Review of a minibinder against glycerol-3-phosphate cytidylyltransferase

The target is glycerol-3-phosphate cytidylyltransferase from Roseobacteraceae.

Target sequence: MPGVIKRPIQPSRSVLTYGRFDGFQTSHAKLLADLSSMGTEVIVGCATDAFCAQVGNRAATPFETRRAILESCRYVTRVIAWDSWDQRRTDIVNYNVSVLALRGGNPGMIEDLHDIVQVVNLPAGPIPHWNNTTLKSA

Starting minibinder sequence: HEVIFTEEQVEEMMRPLADMDDEAAMYLRGKLQSFLDTLRALREEYGLSPGDPEYQRIQRERSRELLRDIQQFQADYERNQ

Backbone model:
Amino acid sequence: MPGVIKRPIQPSRSVLTYGRFDGFQTSHAKLLADLSSMGTEVIVGCATDAFCAQVGNRAATPFETRRAILESCRYVTRVIAWDSWDQRRTDIVNYNVSVLALRGGNPGMIEDLHDIVQVVNLPAGPIPHWNNTTLKSA
Amino acid sequence: HEVIFTEEQVEEMMRPLADMDDEAAMYLRGKLQSFLDTLRALREEYGLSPGDPEYQRIQRERSRELLRDIQQFQADYERNQ
């Protein structure tokens, strides 16, 4: 694109991210602060207790408590429930999201969302690397 | 050559993911849990034991899928770091 923007700059620019946020820590605050620098609003999709259980990782803190802690964070504008791998397109449209910030890249559940949102990939924590014995038994 | 996952092996693989809350960890744990749910349902809802050929057939099919998902996930994860 040429350097000229032909549409008016929108008054809000919402950044969306998803996570469990169980046991809120300084690293979560830093993540959310970084997101607040990318837009005017930060929306957090917080995994429900049922979704955490479905993926085999029950939260130690109930969803309602995790949501309340996130809502008390100065960087967070809104918390929404995250209960499906397939809700991203709907959330982006419903909340007029400008930026989708993903931790851990774009695993195979992320369809082509570049047509409706800017996708930003953020560093994630280390994941396990399973050795050859685990992955090559037979 | 063929990797065959057991319920116990997958439970052990899920343990280091327990304290991680980012999308990538949840995605990977979800794939592992789906495998467990399938095999558990075979035992609990259909009465198939791990020695039954039908259990083993499904276990083999799902193990191939799980391995593919894990390998794809690890490749994607490394690319986005």

All structures and binding outcomes here are computed, and none has been measured.

Trial 1 makes the replacements V3P, E23K and I70V in the starting binder, which is the parent until a variant beats it. The predicted verdict is reduced binding. In the parent, E23 on helix 2 forms a salt bridge with target R88, hydrogen bonds to the target's R103 backbone and lies against its Y18, W82 and L102. Binder V3 and I70 touch target L135 and W130, respectively. The variant has no reliable pose, so its contacts are unknown, but a lysine facing R88 would plausibly turn attraction into repulsion.

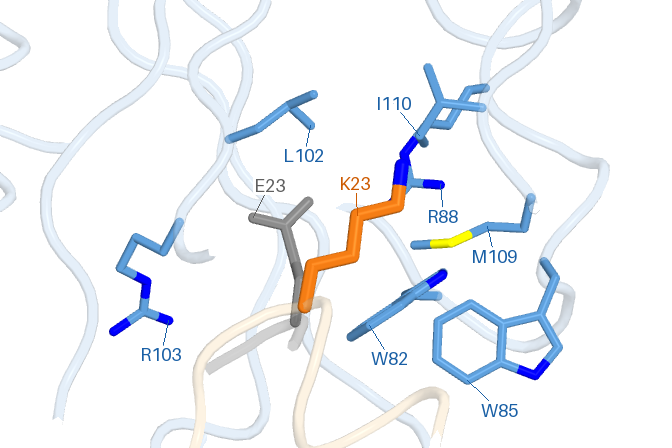
E23K laid onto the parent's pose near target W82, R88 and R103, with the old side chain gray, the new one orange and target residues blue. Each close-up shows one of several predicted models, with close polar atoms joined by dashes; some don't hold up in repeat predictions, and the text doesn't count them.

Trial 2 pairs L17V with E23R, and the model says this weakens the interface. Arginine again brings positive charge to a site beside target R88, while valine shortens the helix 1 side chain that rests on target P128. The placement is uncertain, and either replacement could be responsible.

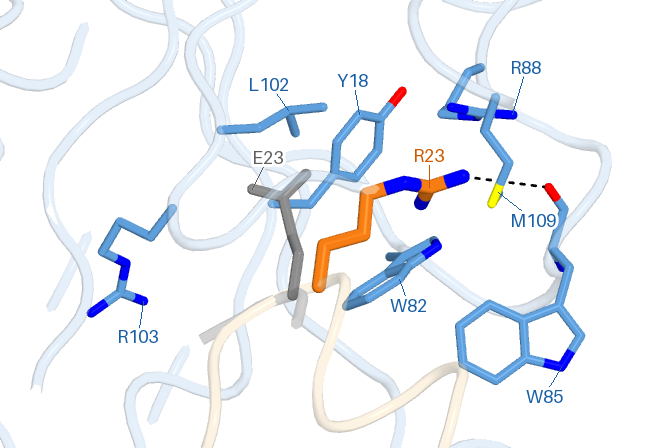
E23R with target Y18, W82, R88 and R103.

Trial 3 combines D19N and D21F in the loop between helices 1 and 2. Predicted binding is worse than the parent's. Binder D19 only grazes target R20. Binder D21 lies against that arginine, pairs with it backbone to backbone, and hydrogen bonds to target H28 and the backbone of target F21. No dependable pose emerges. A bulky ring with no polar groups seems a poor fit for this polar site.

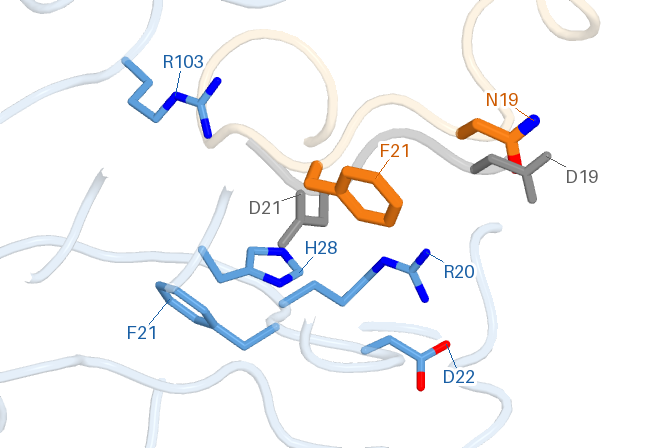
D21F and D19N with target R20, F21, H28 and R103.

Trial 4 introduces E23D and L28N, and the binder is expected to bind less readily. Aspartate keeps the charge but may be too short to reach target R88. Asparagine puts a polar amide where L28, on helix 2, gives target W130 a hydrophobic partner. The model cannot place the variant, so both explanations are inferences.

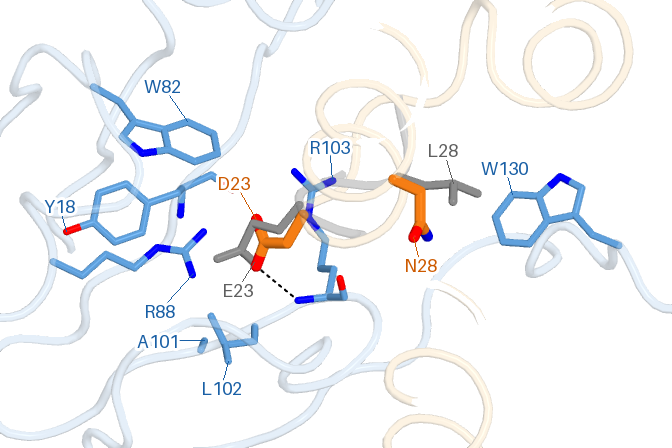
E23D and L28N with target W82, R88, R103 and W130.

For trial 5, F5W with D21L, the computed verdict is reduced binding. Tryptophan enlarges a side chain near the binder's N-terminus that contacts target L135. Leucine is close to aspartate in size but cannot make side-chain hydrogen bonds. Although the pose is unresolved, this suggests that position 21 depends on more than shape.

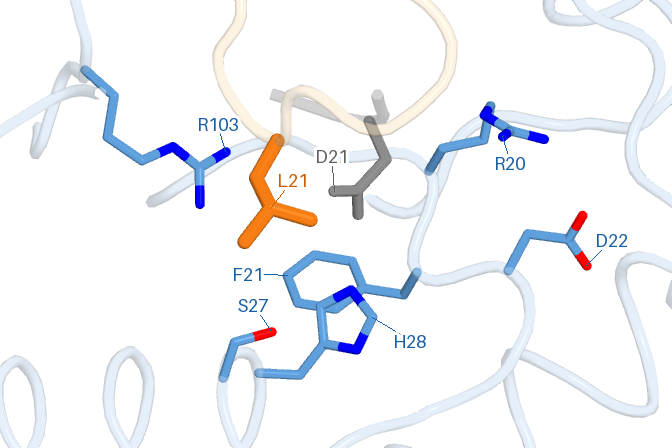
D21L with target R20, F21, H28 and R103.

Trial 6 makes L17K, D21I and E23R, which the model says weaken the interface. Together they remove two acids from a region lined by target R20, R88 and R103, and put a charge on the side chain that meets target P128. No convincing pose results. The shift toward positive charge is a likely cause.

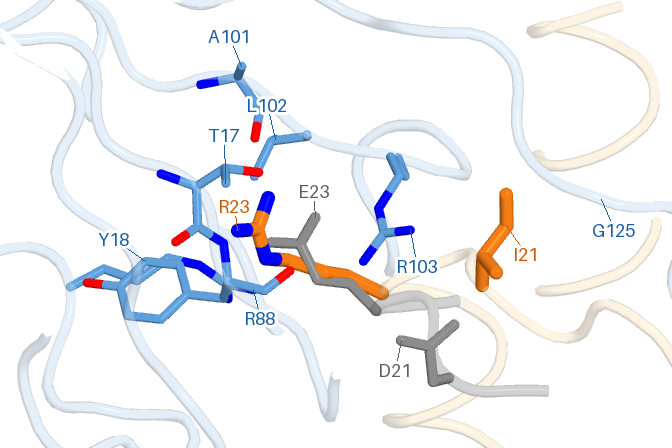
E23R and D21I laid onto the parent's pose near target Y18, R88 and R103.

Trial 7 brings D21E, G30K and N80E. Binding is predicted to fall below the parent's, with no clear placement. Glutamate preserves the charge at position 21 but could overshoot the hydrogen bonding partners of the aspartate. Lysine adds bulk where binder G30 skims target V55, and N80E adds charge at the end of helix 3, beside target G105. Their effects cannot be separated.

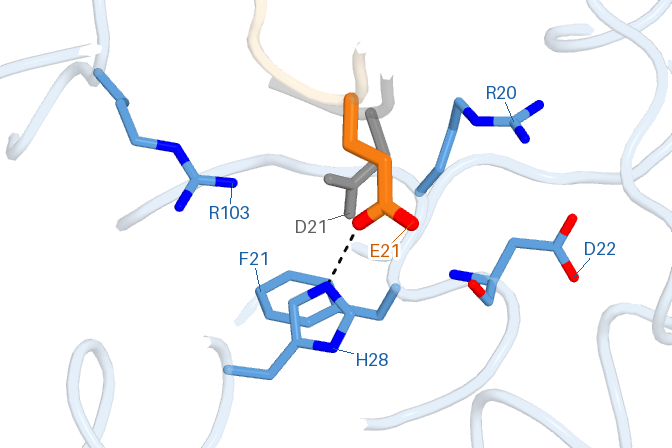
D21E with target R20, F21, H28 and R103.

With M13V, M26Y and L28I in trial 8, the binder is expected to engage the target less readily. In the parent, M26 on helix 2 sits in a largely hydrophobic pocket formed by target R20, A47, F51, W82 and W85. Binder M13 contacts target W130 and T134, and binder L28 also meets W130. The new pose is unreliable. Tyrosine's hydroxyl may suit the pocket poorly, or the two beta-branched residues may disturb their helices and the packing around W130.

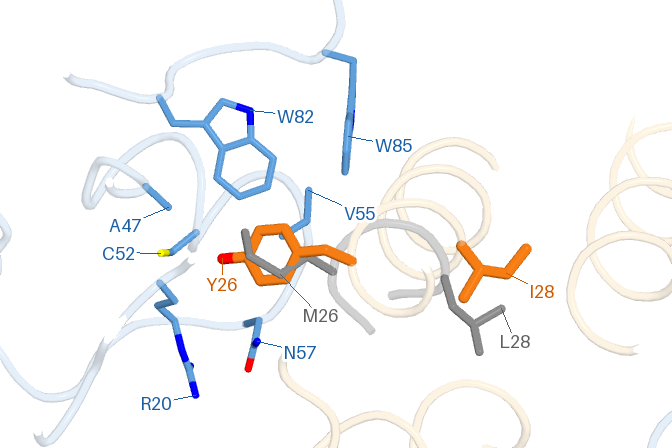
M26Y and L28I with target R20, A47, W82 and W85.

Trial 9 combines L17H, D22V and Y77H, and the predicted verdict is greatly reduced binding. The parent's L17 touches target P128, its loop residue D22 lies against target R103, and Y77 on helix 3 covers target G104 and I127. Losing an acid beside an arginine and making two packing residues more polar could all contribute, but there is no trustworthy pose to explain the size of the drop.

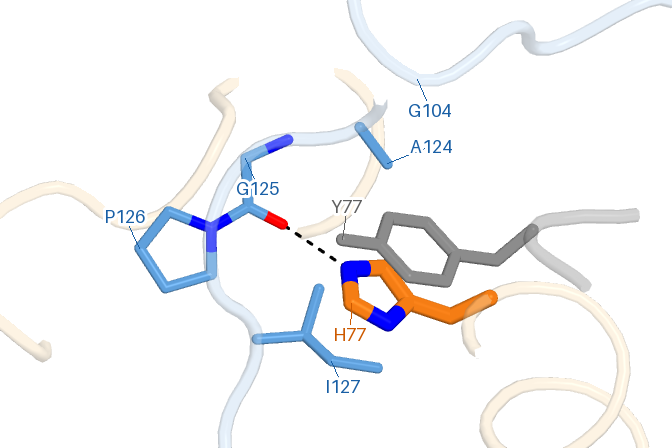
Y77H with target G104, G125 and I127.

Trial 10 makes E2P and Q81N at the binder's two ends. The model leaves the interface about as strong as before. Proline brushes target S137 just as glutamate does. Binder Q81 has no lasting contact, and asparagine only grazes target G104, L122 and P123. Such light contacts probably contribute little, and the parent stays.

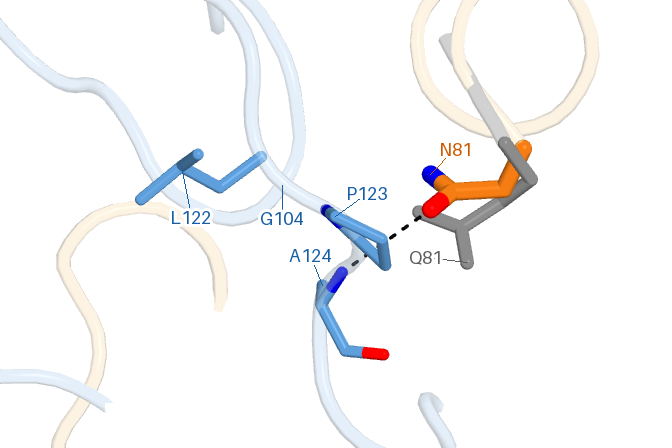
Q81N with target G104, L122 and P123.

In trial 11, M26S with L67I, predicted binding is worse than the parent's. Serine would leave much of the pocket by target F51, W82 and W85 empty. Isoleucine is a milder change to a helix 3 residue that contacts target L135. Lost pocket packing is the likelier cause, though the model finds no firm pose to confirm it.

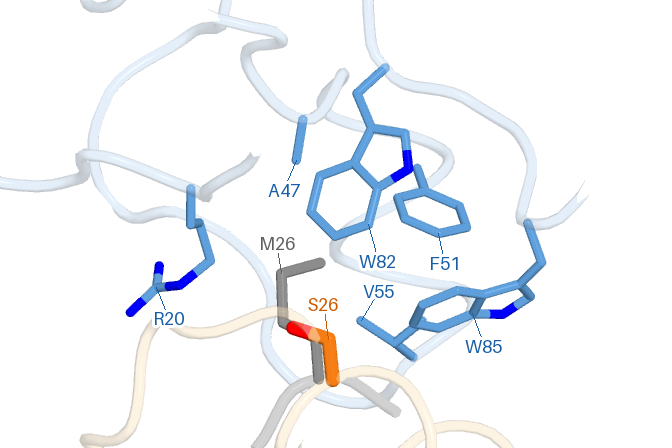
M26S with target A47, F51, W82 and W85.

Trial 12 carries M14Y and L28N, and the binder is expected to bind less readily, again without a settled pose. Binder M14, on helix 1, makes only glancing contact with target G56. L28N is shared with trial 4, which hints that target W130 prefers a nonpolar neighbor, although the added tyrosine may also interfere.

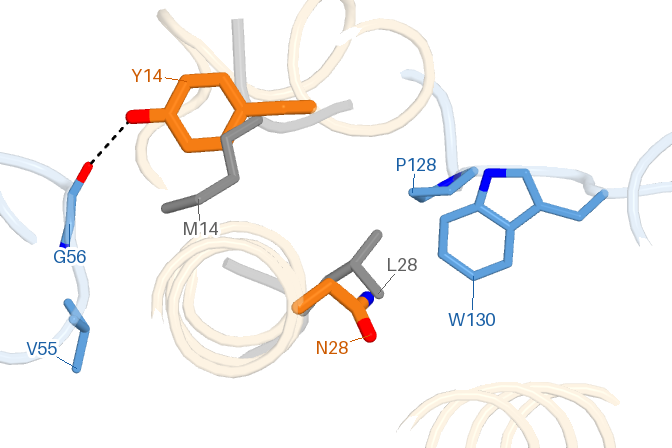
M14Y and L28N with target V55, G56, P128 and W130.

The computed verdict on trial 13, with E23K, I70V and F73L, is greatly reduced binding. It repeats the charge reversal by target R88 and the shorter side chain by target W130 from trial 1. It also removes the helix 3 ring that lies on target P107 and I127. That may deepen the loss, but the variant cannot be placed with confidence, and it also differs from trial 1 in keeping V3.

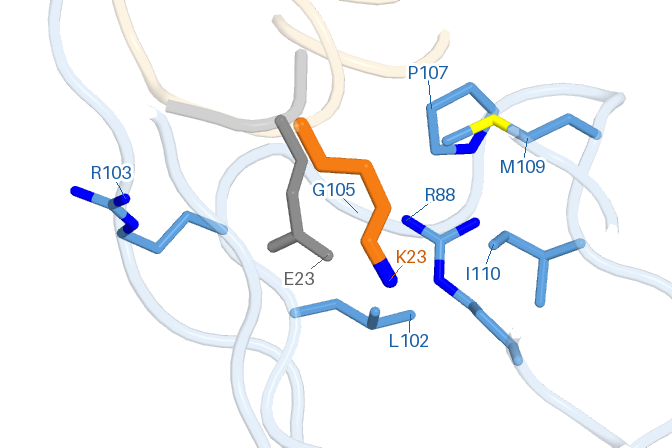
E23K laid onto the parent's pose near target R88, L102 and R103.

Trial 14 pairs M26W with F73Y, and the model says the interface holds at about the same strength. Tryptophan keeps the methionine's pocket contacts and adds target C52 and V55, so the pocket can take a large ring. Tyrosine trades target P107 and I127 for M109. Elsewhere, binder L17, M20 and D21 gain contacts with target W130, P128 and G19, respectively. However, the hydrogen bonds from binder M20 to target N57 and binder D21 to target H28 disappear, as does the contact of binder E23 with target Y18. Gains and losses seem to cancel, and neither replacement is kept.

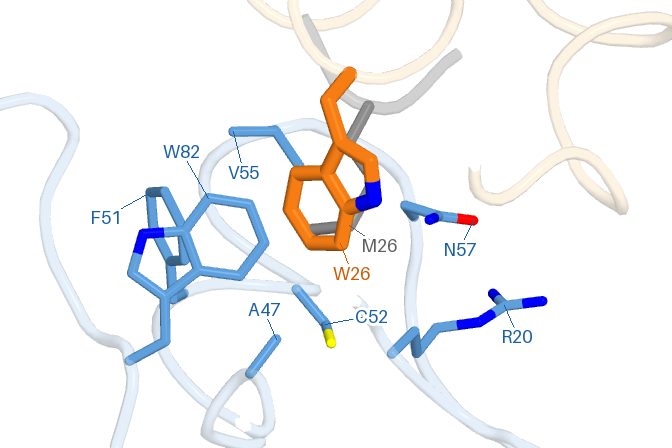
M26W with target F51, C52, V55 and W82.

Trial 15 makes E2I, M13Y and M26D. Predicted binding is weaker than the parent's, and the pose is uncertain. Position 2 is peripheral, while tyrosine could crowd target W130 and T134. Aspartate at 26 would bury a charge among aromatic rings, a cost that nearby target R20 may not offset.

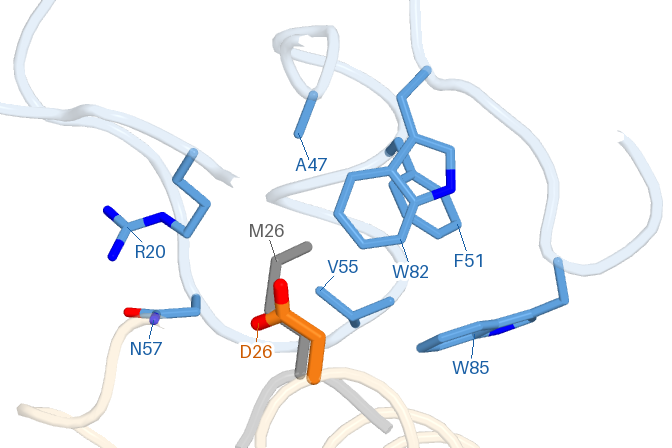
M26D with target R20, F51, W82 and W85.

After L17V and Y77D in trial 16, the binder is expected to bind less readily. Valine offers target P128 less surface, and aspartate removes the ring covering target G104 and I127. No reliable pose is found. Both trials that change position 77 also change position 17, so the tyrosine's importance is plausible but unproven.

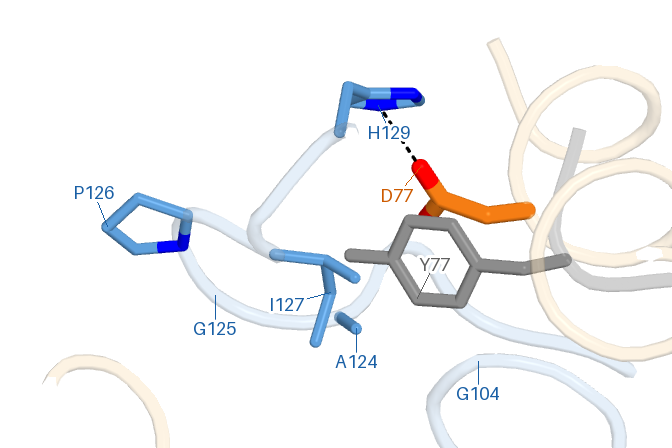
Y77D with target G104, G125 and I127.

Trial 17 introduces P16D, M20Y and G30S, and the predicted verdict is greatly improved binding. On helix 1, P16 rests on target P128, whereas aspartate lies against target W130 and hydrogen bonds to it. In the following loop, M20 touches target I127 and bonds to the backbone of target N57. Tyrosine instead lies along target G125 and P128 and hydrogen bonds to the P126 backbone. Serine at 30 firms up the faint contact with target V55.

Binder L17 also moves from target P128 to W130, and binder F73 from target P107 to P128. Binder D22 gains target A124, while binder R29 stops packing against target G56. The benefit probably comes from a closer fit to the target loop between G125 and W130, whose exposed backbone and rings suit partners that can both pack and hydrogen bond. No replacement is tested alone, and all three pass into the new parent.

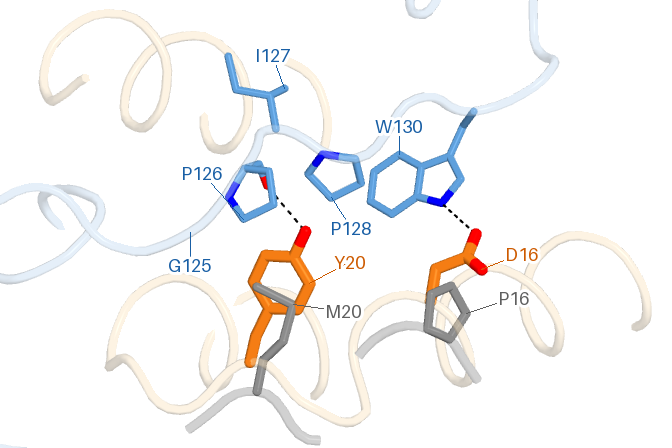
M20Y and P16D with target G125, P126, P128 and W130.

Trial 18 makes L17F, D21S and M26L. The model says they sharply weaken the interface, and it gives no dependable pose. In this parent, D21 forms salt bridges with target R20 and R103 alongside its hydrogen bonds, and serine cannot supply that charge. This is the likeliest cause, though phenylalanine might crowd target W130 and branched leucine might fit the pocket less well than methionine.

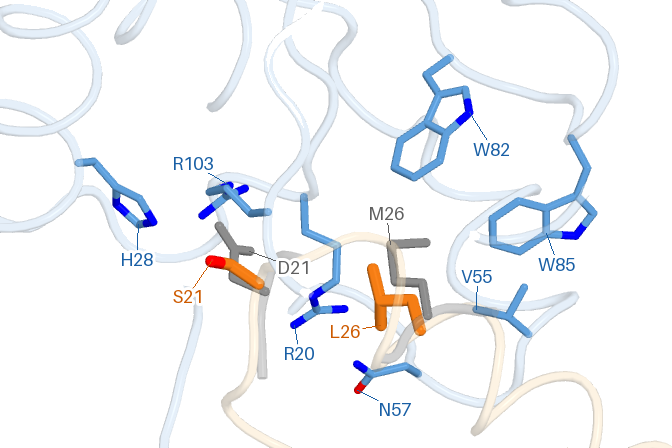
D21S and M26L laid onto the parent's pose near target R20, H28, W82 and R103.

Trial 19 pairs A24E with R29Q, both on helix 2. Predicted binding is far better than the parent's. Glutamate keeps the alanine's contact with target G104 and reaches on to hydrogen bond to the N106 backbone. Glutamine gives up the arginine's hydrogen bond to the target G56 backbone, but bonds to target N57, stays against it and adds V55. Binder D21 now packs against target R103, binder E23 shows its salt bridge with target R88, and binder M26 reaches target V55, while binder D22 leaves target A124. Both replacements make the binder more negative, which may suit this arginine-rich site. They share the credit and are both kept.

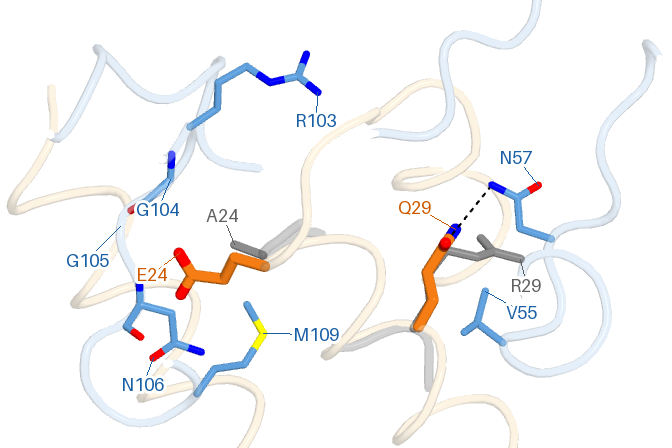
A24E and R29Q with target V55, N57, G104 and N106.

The best design overall is that of trial 19, carrying P16D, M20Y, A24E, R29Q and G30S. Its interface is modelled with confidence, and it is predicted to bind far better than the starting design.

Final minibinder sequence: HEVIFTEEQVEEMMRDLADYDDEEAMYLQSKLQSFLDTLRALREEYGLSPGDPEYQRIQRERSRELLRDIQQFQADYERNQ

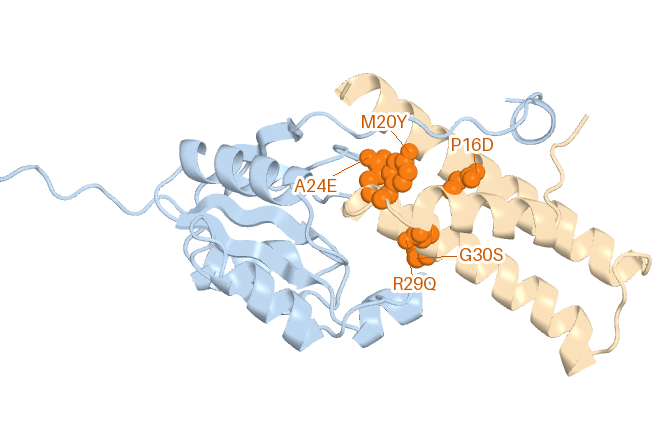
The final complex, with the target pale blue, the binder pale orange and side chains that differ from the start as orange spheres.

The predictions favor a binder with acids facing the target's arginines: D21 by target R20, H28 and R103, and E23 by target R88. Every variant that changes either is predicted to bind worse, even with the other acid substituted, although each also carries other replacements. Position 26 appears to need a large hydrophobic side chain for the pocket around target F51 and W82. Methionine serves, and tryptophan is tolerated alongside F73Y. Binder M13, L17, L28, I70 and F73 give target W130 nonpolar surroundings, and Y77 covers target G104 and I127.

Around that core, the predictions favor side chains that both pack and hydrogen bond: D16 at target W130, Y20 at the P126 backbone, E24 at the N106 backbone and Q29 at N57, with a small S30 against target V55. They argue against positive charge at binder position 23, nonpolar residues at 21, small polar residues at 26 or 28, and loss of the tyrosine at 77.